Shaping a minibinder for an ester cyclase

How does a small protein hold on to a surface that is partly oily and partly polar? The site on our target, an ester cyclase from Actinomycetes, mixes aromatic rings, leucines and methionines with acidic side chains and exposed loop backbone. A binder has to cover the oily parts while leaving the polar groups with partners, either its own atoms or water.

The target sequence is: MTQATELYDKWIRAWNGEMDLIDEIISPDFHFHPTNEESGEDYSGRDGVRKMITSSRTLFTPITFSIEIDPIIQGDLLAARWIGEGQYAGGFPGATAEPGTRVRFSAIDILRFKDGKFIEYWHNADDLTFMSSIGAVSFNG

Our 67-residue starting binder is: SEKARERVRELIKELSKYPFLSVKLIDIDDDDDDDDVYALLKISNGGNSTYVPARITKNNKIIIITQ

All structures and binding effects here are computed predictions, and none has been measured. Each step mutates the best binder so far, which we call the reference. Mutated positions always belong to the binder.

Does a variant with F to M at position 20, V to L at position 52 and I to V at position 64 outperform the starting binder? Yes, it is predicted to bind better. In a binder loop, F20 lies against target S56, L59, H123 and F130, whereas the flexible M20 keeps H123 and reaches W15. On the third strand, the longer L52 meets target L128, which valine does not steadily reach. V64 keeps its backbone bond to target S138 but gives up V137 and N140. We cannot divide the credit, and all three mutations enter the new reference.

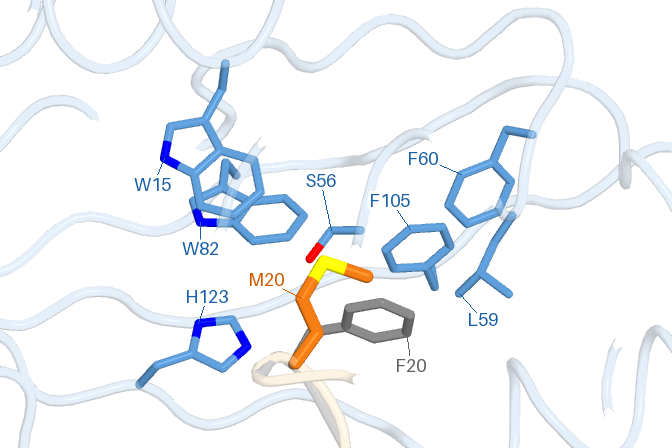
F to M at position 20 is shown with the old side chain gray, the new one orange, and target residues including W15, L59 and H123 blue. Each close-up shows one of several predicted models, with close polar atoms joined by dashes; the description keeps to bonds found in a majority of the models.

Would one anticipate weaker binding from E to Q at position 14, V to N at position 23 and K to R at position 24? Yes, much weaker binding is predicted. Q14 still touches target P93, while N23 and R24 hydrogen-bond to target D127 and N36, respectively. But V23's packing against target M131 and its backbone bond to N36 disappear. New polar contacts may not repay the cost of shedding water.

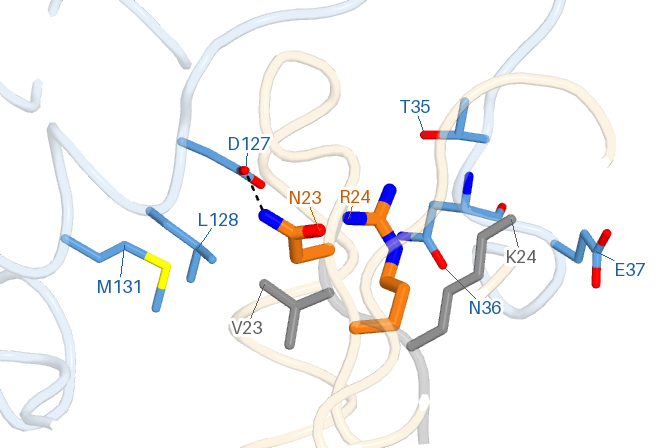
V to N at position 23 and K to R at position 24 appear beside target N36, D127 and M131.

Should we expect P to S at position 19, S to I at position 44 and N to H at position 60 to boost binding? No, expect a steep decline. S19 still meets target Y43 and M52 but loses proline's backbone bond to T35. I44 gives up serine's hydrogen bonds to target A125, D127 and L128, perhaps because a branched side chain crowds the backbones. H60's added packing against target P93 apparently cannot compensate.

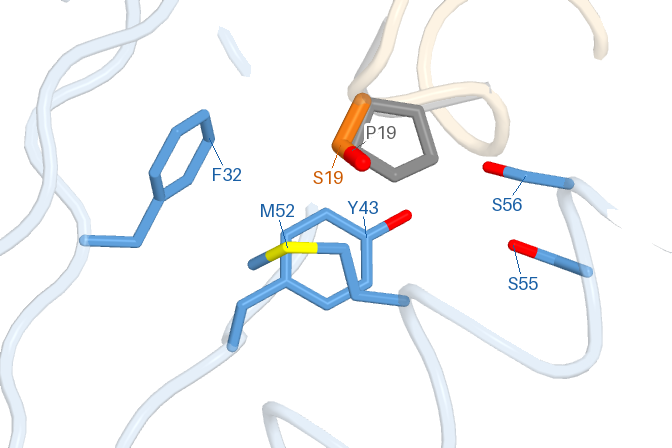
P to S at position 19 is shown with target F32, Y43 and M52.

Will E to F at position 14, L to V at position 21 and I to M at position 62 leave binding intact, or change it? The prediction is a large change for the worse. F14 adds contact with target F92, and M62 preserves isoleucine's contacts. Suspicion therefore falls on the loop, where L21 nestles against target F92, D127 and F130, while the shorter valine only grazes the surface.

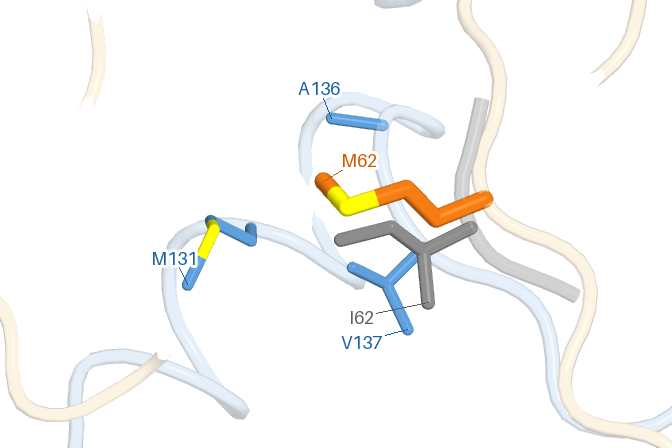
I to M at position 62 is shown with target M131, A136 and V137.

True or false: with Y to D at position 18, P to I at position 19 and K to T at position 24, the binder falls behind the reference? True, it is predicted to bind far less well. D18 loses tyrosine's contact with target F92 and puts a charge beside oily L59. I19 leaves target Y43 and M52, possibly because the loop needs proline's rigidity. T24 does gain a hydrogen bond to target N36.

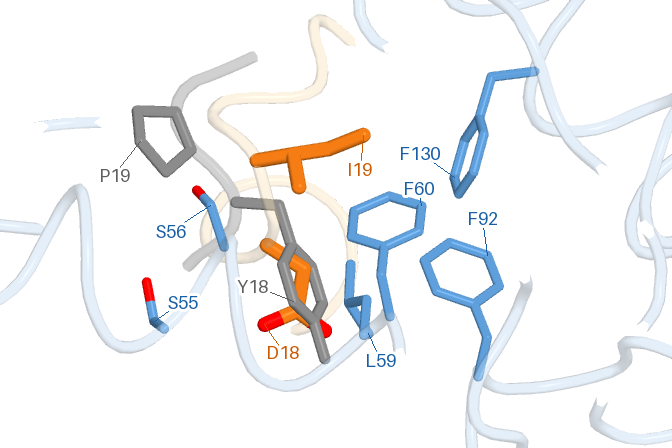
P to I at position 19 and Y to D at position 18 appear near target S56, L59 and F92, with the old binder laid onto the new pose.

Does a variant with S to G at position 44 and N to S at position 45 outperform the reference? No, they are predicted to perform alike. G44 loses serine's hydrogen bonds and only skims target D127, while S45 trades packing against target L128 for a hydrogen bond to N124. Gains and losses may cancel, and the reference stays.

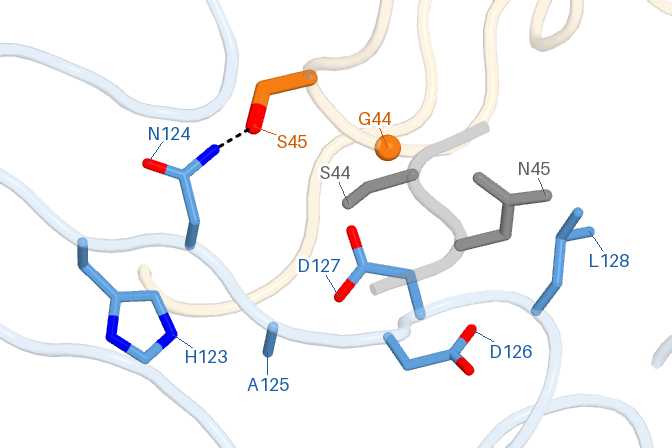
S to G at position 44 and N to S at position 45 appear with target N124, D127 and L128.

Would one anticipate weaker binding from Y to L at position 18, S to Y at position 44 and N to Q at position 59? Yes, that is the prediction. L18 keeps target F92 but loses L59. Y44 rests against target N124 and A125 and loses the backbone bond to L128, again suggesting that bulk interferes here. Position 59 remains marginal to the interface.

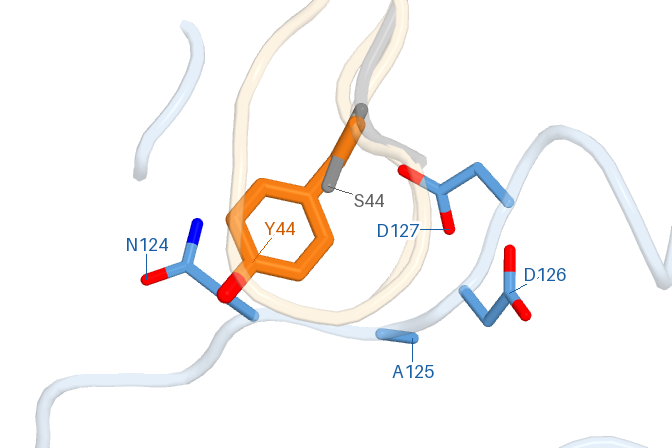
S to Y at position 44 is shown with target N124, A125 and D127.

Should we expect a boost from L to S at position 52 and N to Q at position 60? No, expect a decline. Position 60 hardly reaches target P93 and G94 with either residue. The small, polar S52 loses leucine's contact with target L128, so the missing hydrophobic packing is the likelier cause.

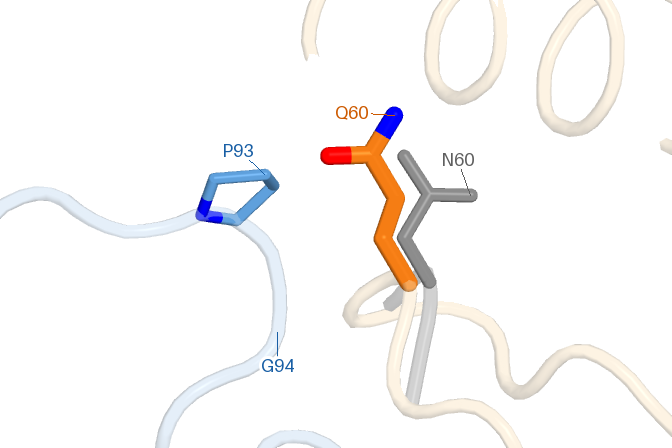
N to Q at position 60 is shown with target P93 and G94.

Do L to Y at position 21 and I to F at position 62 preserve binding, or change it? They change predicted binding greatly, for the worse. Y21 exchanges target F92 for L59, while F62 keeps its backbone bonds and adds target M131. These contacts do not readily explain so large a drop, though the rings may fit less comfortably than aliphatic chains.

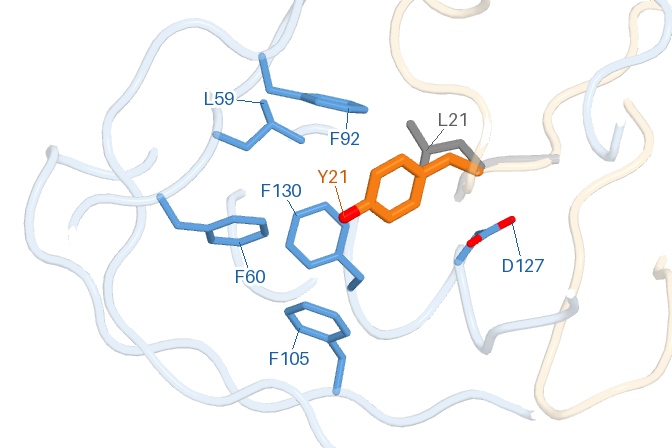
L to Y at position 21 is shown with target L59, F92, D127 and F130.

True or false: L to E at position 15, M to Q at position 20 and L to F at position 21 weaken binding? True, and by a wide predicted margin. The variant cannot be placed reliably, so its contacts are unknown. In the reference, L15 covers target F92 and P93, M20 meets target W15 and H123, and L21 lies against target F92 and F130. Adding charge, polarity and bulk plausibly disrupts this largely hydrophobic cluster.

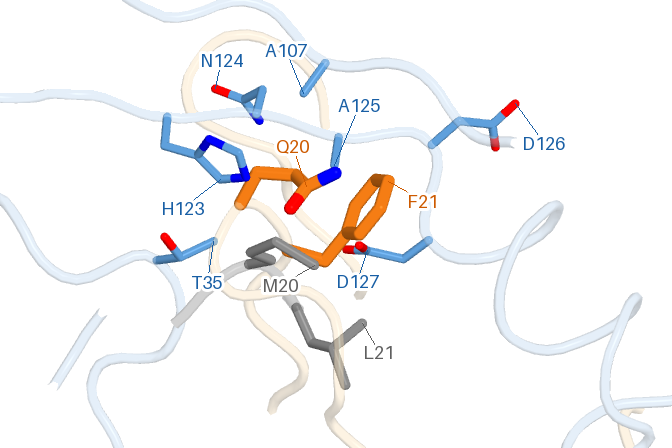
M to Q at position 20 and L to F at position 21 appear near target T35, H123 and D127, with the variant laid onto the earlier pose.

Can a variant with I to D at position 62 and Q to K at position 67 outperform the reference? No, it is computed to underperform badly, again without a trustworthy pose. In the reference, Q67 has no lasting target contact, whereas I62 rests on target V137 and pairs with the backbone of A136 and S138. Aspartate, charged and poorly suited to strands, is the likelier cause.

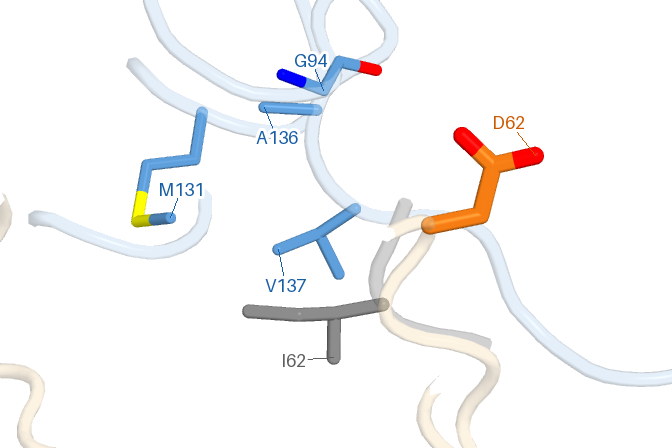
I to D at position 62 appears near target M131, A136 and V137, with the variant laid onto the earlier pose.

Would one anticipate weaker binding from S to Y at position 16, G to H at position 46 and K to H at position 61? Yes, predicted binding falls. Both histidines make more contact than their predecessors, H46 with target T35, W122, H123 and N124, and H61 with target G135 through S138. Yet Y16 loses target N36, and binder L15 and L21 lose target P93 and F92, respectively. The new contacts may come at the expense of more valuable ones.

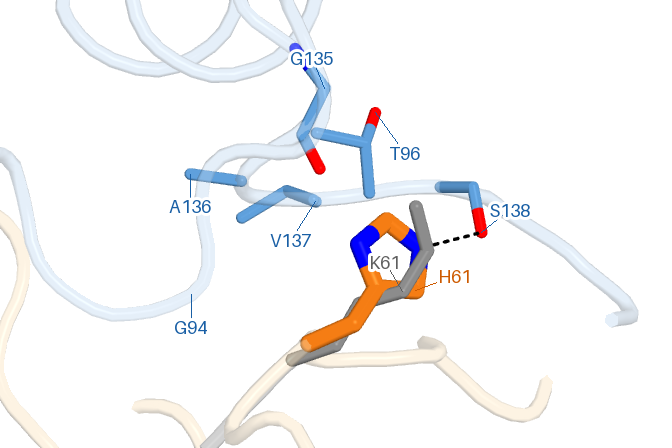
K to H at position 61 is shown with target G135, A136, V137 and S138.

Should S to N at position 16, K to I at position 17 and K to R at position 61 boost binding? No, a decline is expected. The new residues hydrogen-bond to target N36, Y43 and S138, respectively, where the old ones only packed or brushed past. However, binder P19 and S22 lose hydrogen bonds to target T35, which suggests a less well seated loop.

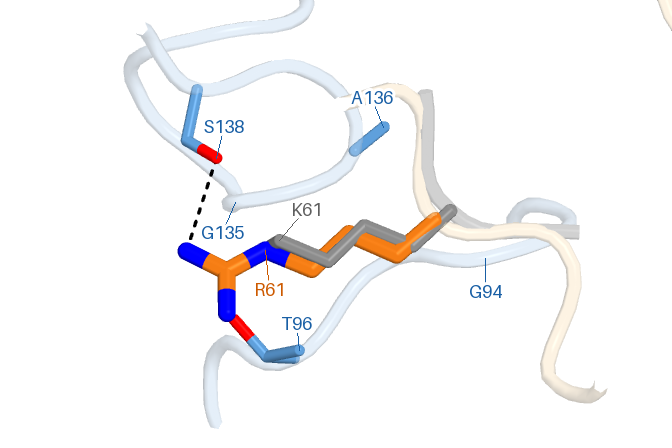
K to R at position 61 is shown with target G135, A136 and S138.

Will M to F at position 20, K to R at position 24 and L to V at position 52 leave binding intact? No, predicted binding changes for the worse. F20 returns to its starting contacts and loses target W15, V52 lets go of target L128, and R24 scarcely reaches target N36. Since V64 remains, this supports a role for M20, L52 or both in the first gain, although R24 clouds the comparison.

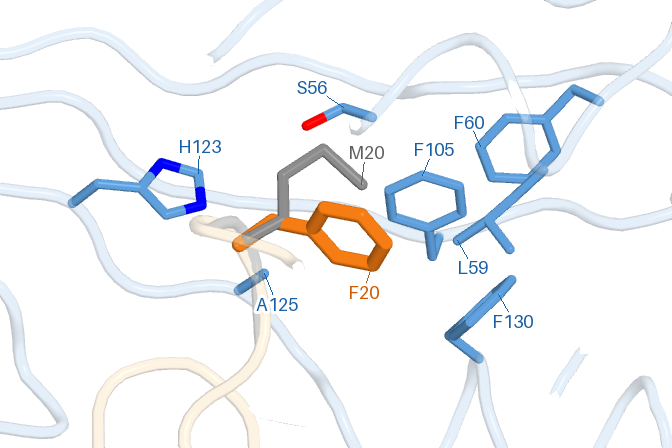
M to F at position 20 is shown with target S56, L59, H123 and F130.

True or false: with M to D at position 20 and I to R at position 43, the binder no longer matches the reference? True, modelled binding is far weaker. D20 loses target W15 and H123, R43 loses target D127 and L128, and the binder shifts position. Both sites probably resist burying a charge, and arginine finds no steady partner even with an aspartate nearby.

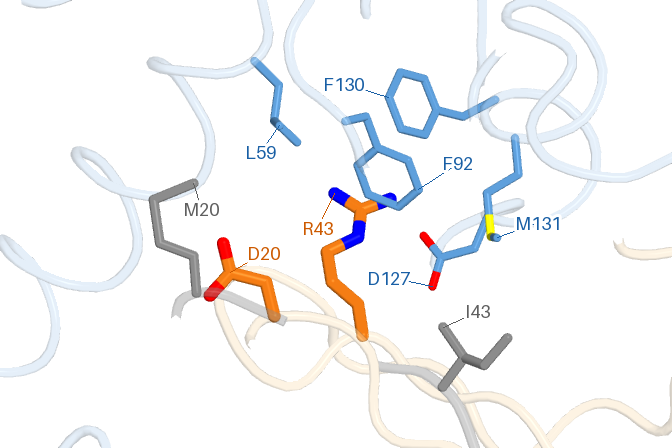
M to D at position 20 and I to R at position 43 appear near target F92, D127 and F130, with the old binder laid onto the new pose.

Does a variant with K to R at position 17, P to T at position 19 and L to R at position 21 beat the reference? No, it is predicted to fall far short. R17 engages target E41 and Y43, but T19 leaves target Y43 and M52 for D127. R21 abandons target F92 and F130 and hydrogen-bonds along the loop holding N36, E38 and E41. That polar network seems a poor replacement for hydrophobic packing.

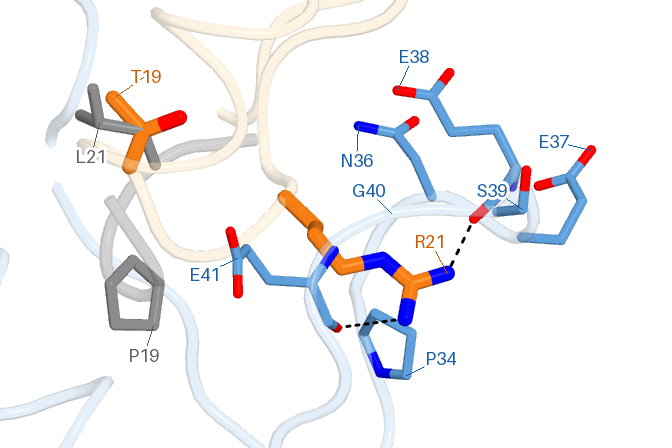
L to R at position 21 and P to T at position 19 appear near target N36, E38 and E41, with the old binder laid onto the new pose.

Would one anticipate weaker binding from S to G at position 16, D to E at position 27 and N to S at position 45? No, comparable binding is predicted. G16 loosens serine's contact with target N36 and S39, position 27 stays off the interface, and S45 still meets target L128. These changes appear tolerated, but none is carried forward.

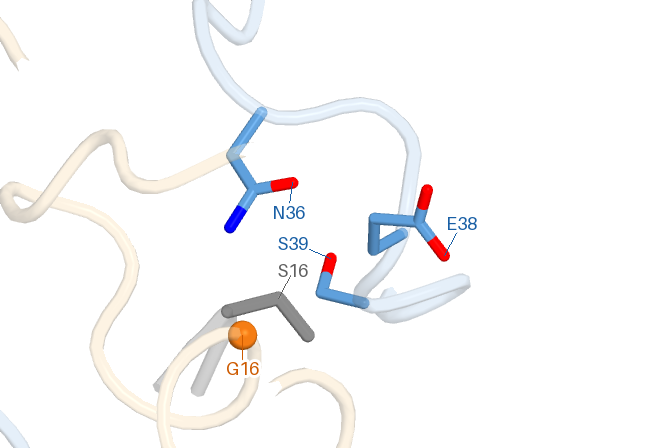
S to G at position 16 is shown with target N36, E38 and S39.

Should we expect a boost from L to F at position 15, L to D at position 25 and G to Y at position 46? No, expect a large decline. F15 keeps target F92 and P93 and adds M131, Y46 settles against target D126, and position 25 has no stable target contact either way. The contacts do not explain the loss. Aspartate might destabilize the binder's first strand, or its loop might need glycine at 46.

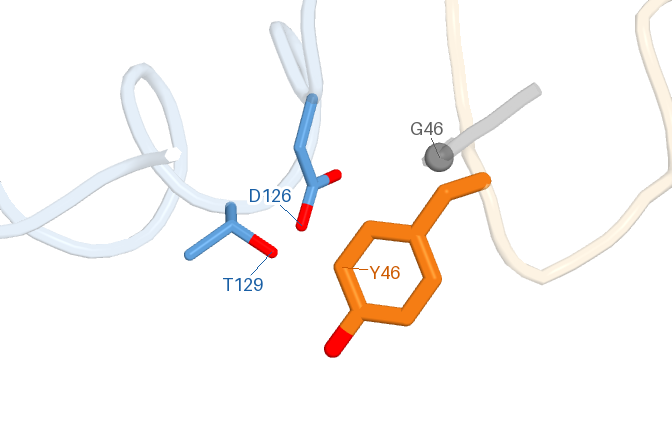
G to Y at position 46 is shown with target D126 and T129.

Will S to G at position 44 and N to G at position 48 leave binding intact, or change it? They change predicted binding for the better. G44 loses serine's bond to target A125 but keeps the backbone bonds to D127 and L128. G48 just brushes target N124, where asparagine had no steady contact. The glycines may help this strand and loop settle against the target. G44 brought no gain alongside S45, so G48 or the pairing may matter, but neither is tested alone. Both enter the reference.

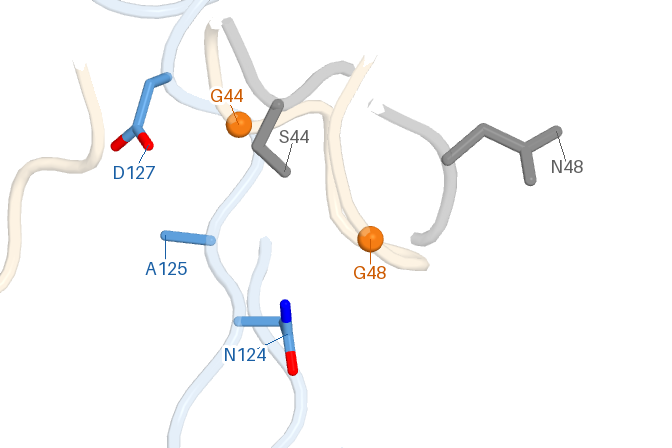
S to G at position 44 and N to G at position 48 appear with target N124, A125 and D127.

This variant is the best overall, carrying M20, G44, G48, L52 and V64. It is predicted to bind far better than the start, and its interface is modelled with confidence.

Its sequence is: SEKARERVRELIKELSKYPMLSVKLIDIDDDDDDDDVYALLKIGNGGGSTYLPARITKNNKIIVITQ

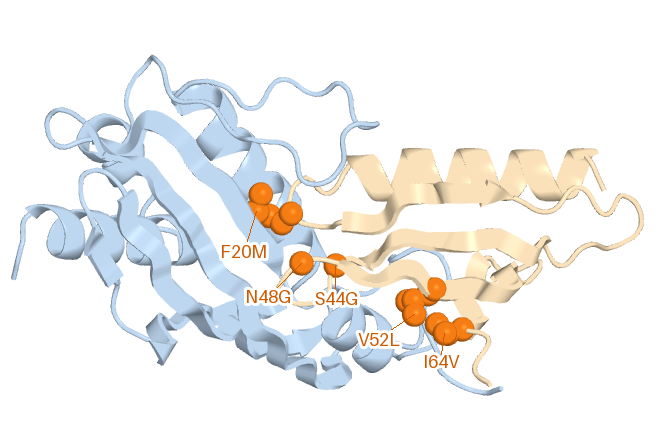
The whole final complex shows the target in pale blue and the binder in pale orange, with side chains that differ from the start as orange spheres.

What, then, does this target want? Because the mutations come in groups, each preference is an inference. The predictions favor a closely fitted hydrophobic helix end and loop: binder L15 against target F92 and P93, Y18 against target L59 and F92, P19 against target Y43 and M52, and L21 against target F92 and M131. At position 20 they favor a flexible, nonpolar methionine, which ends up among target W15, F32, M52, Y121 and H123.

They also favor backbone pairing flanked by aliphatic side chains. A small residue at binder position 44 and glycine at 46 suit the backbone of target A125, D127 and L128, with glycine at binder 48 nearby, while binder I43 and L52 cover target L128. Binder V23 bonds to target N36 and covers M131, and binder I62 and V64 run along target A136 through F139. The predictions argue against charged or polar replacements at these hydrophobic positions, against replacing P19 or resizing L21, and against bulk at 44 or 46, even where such changes bring new hydrogen bonds.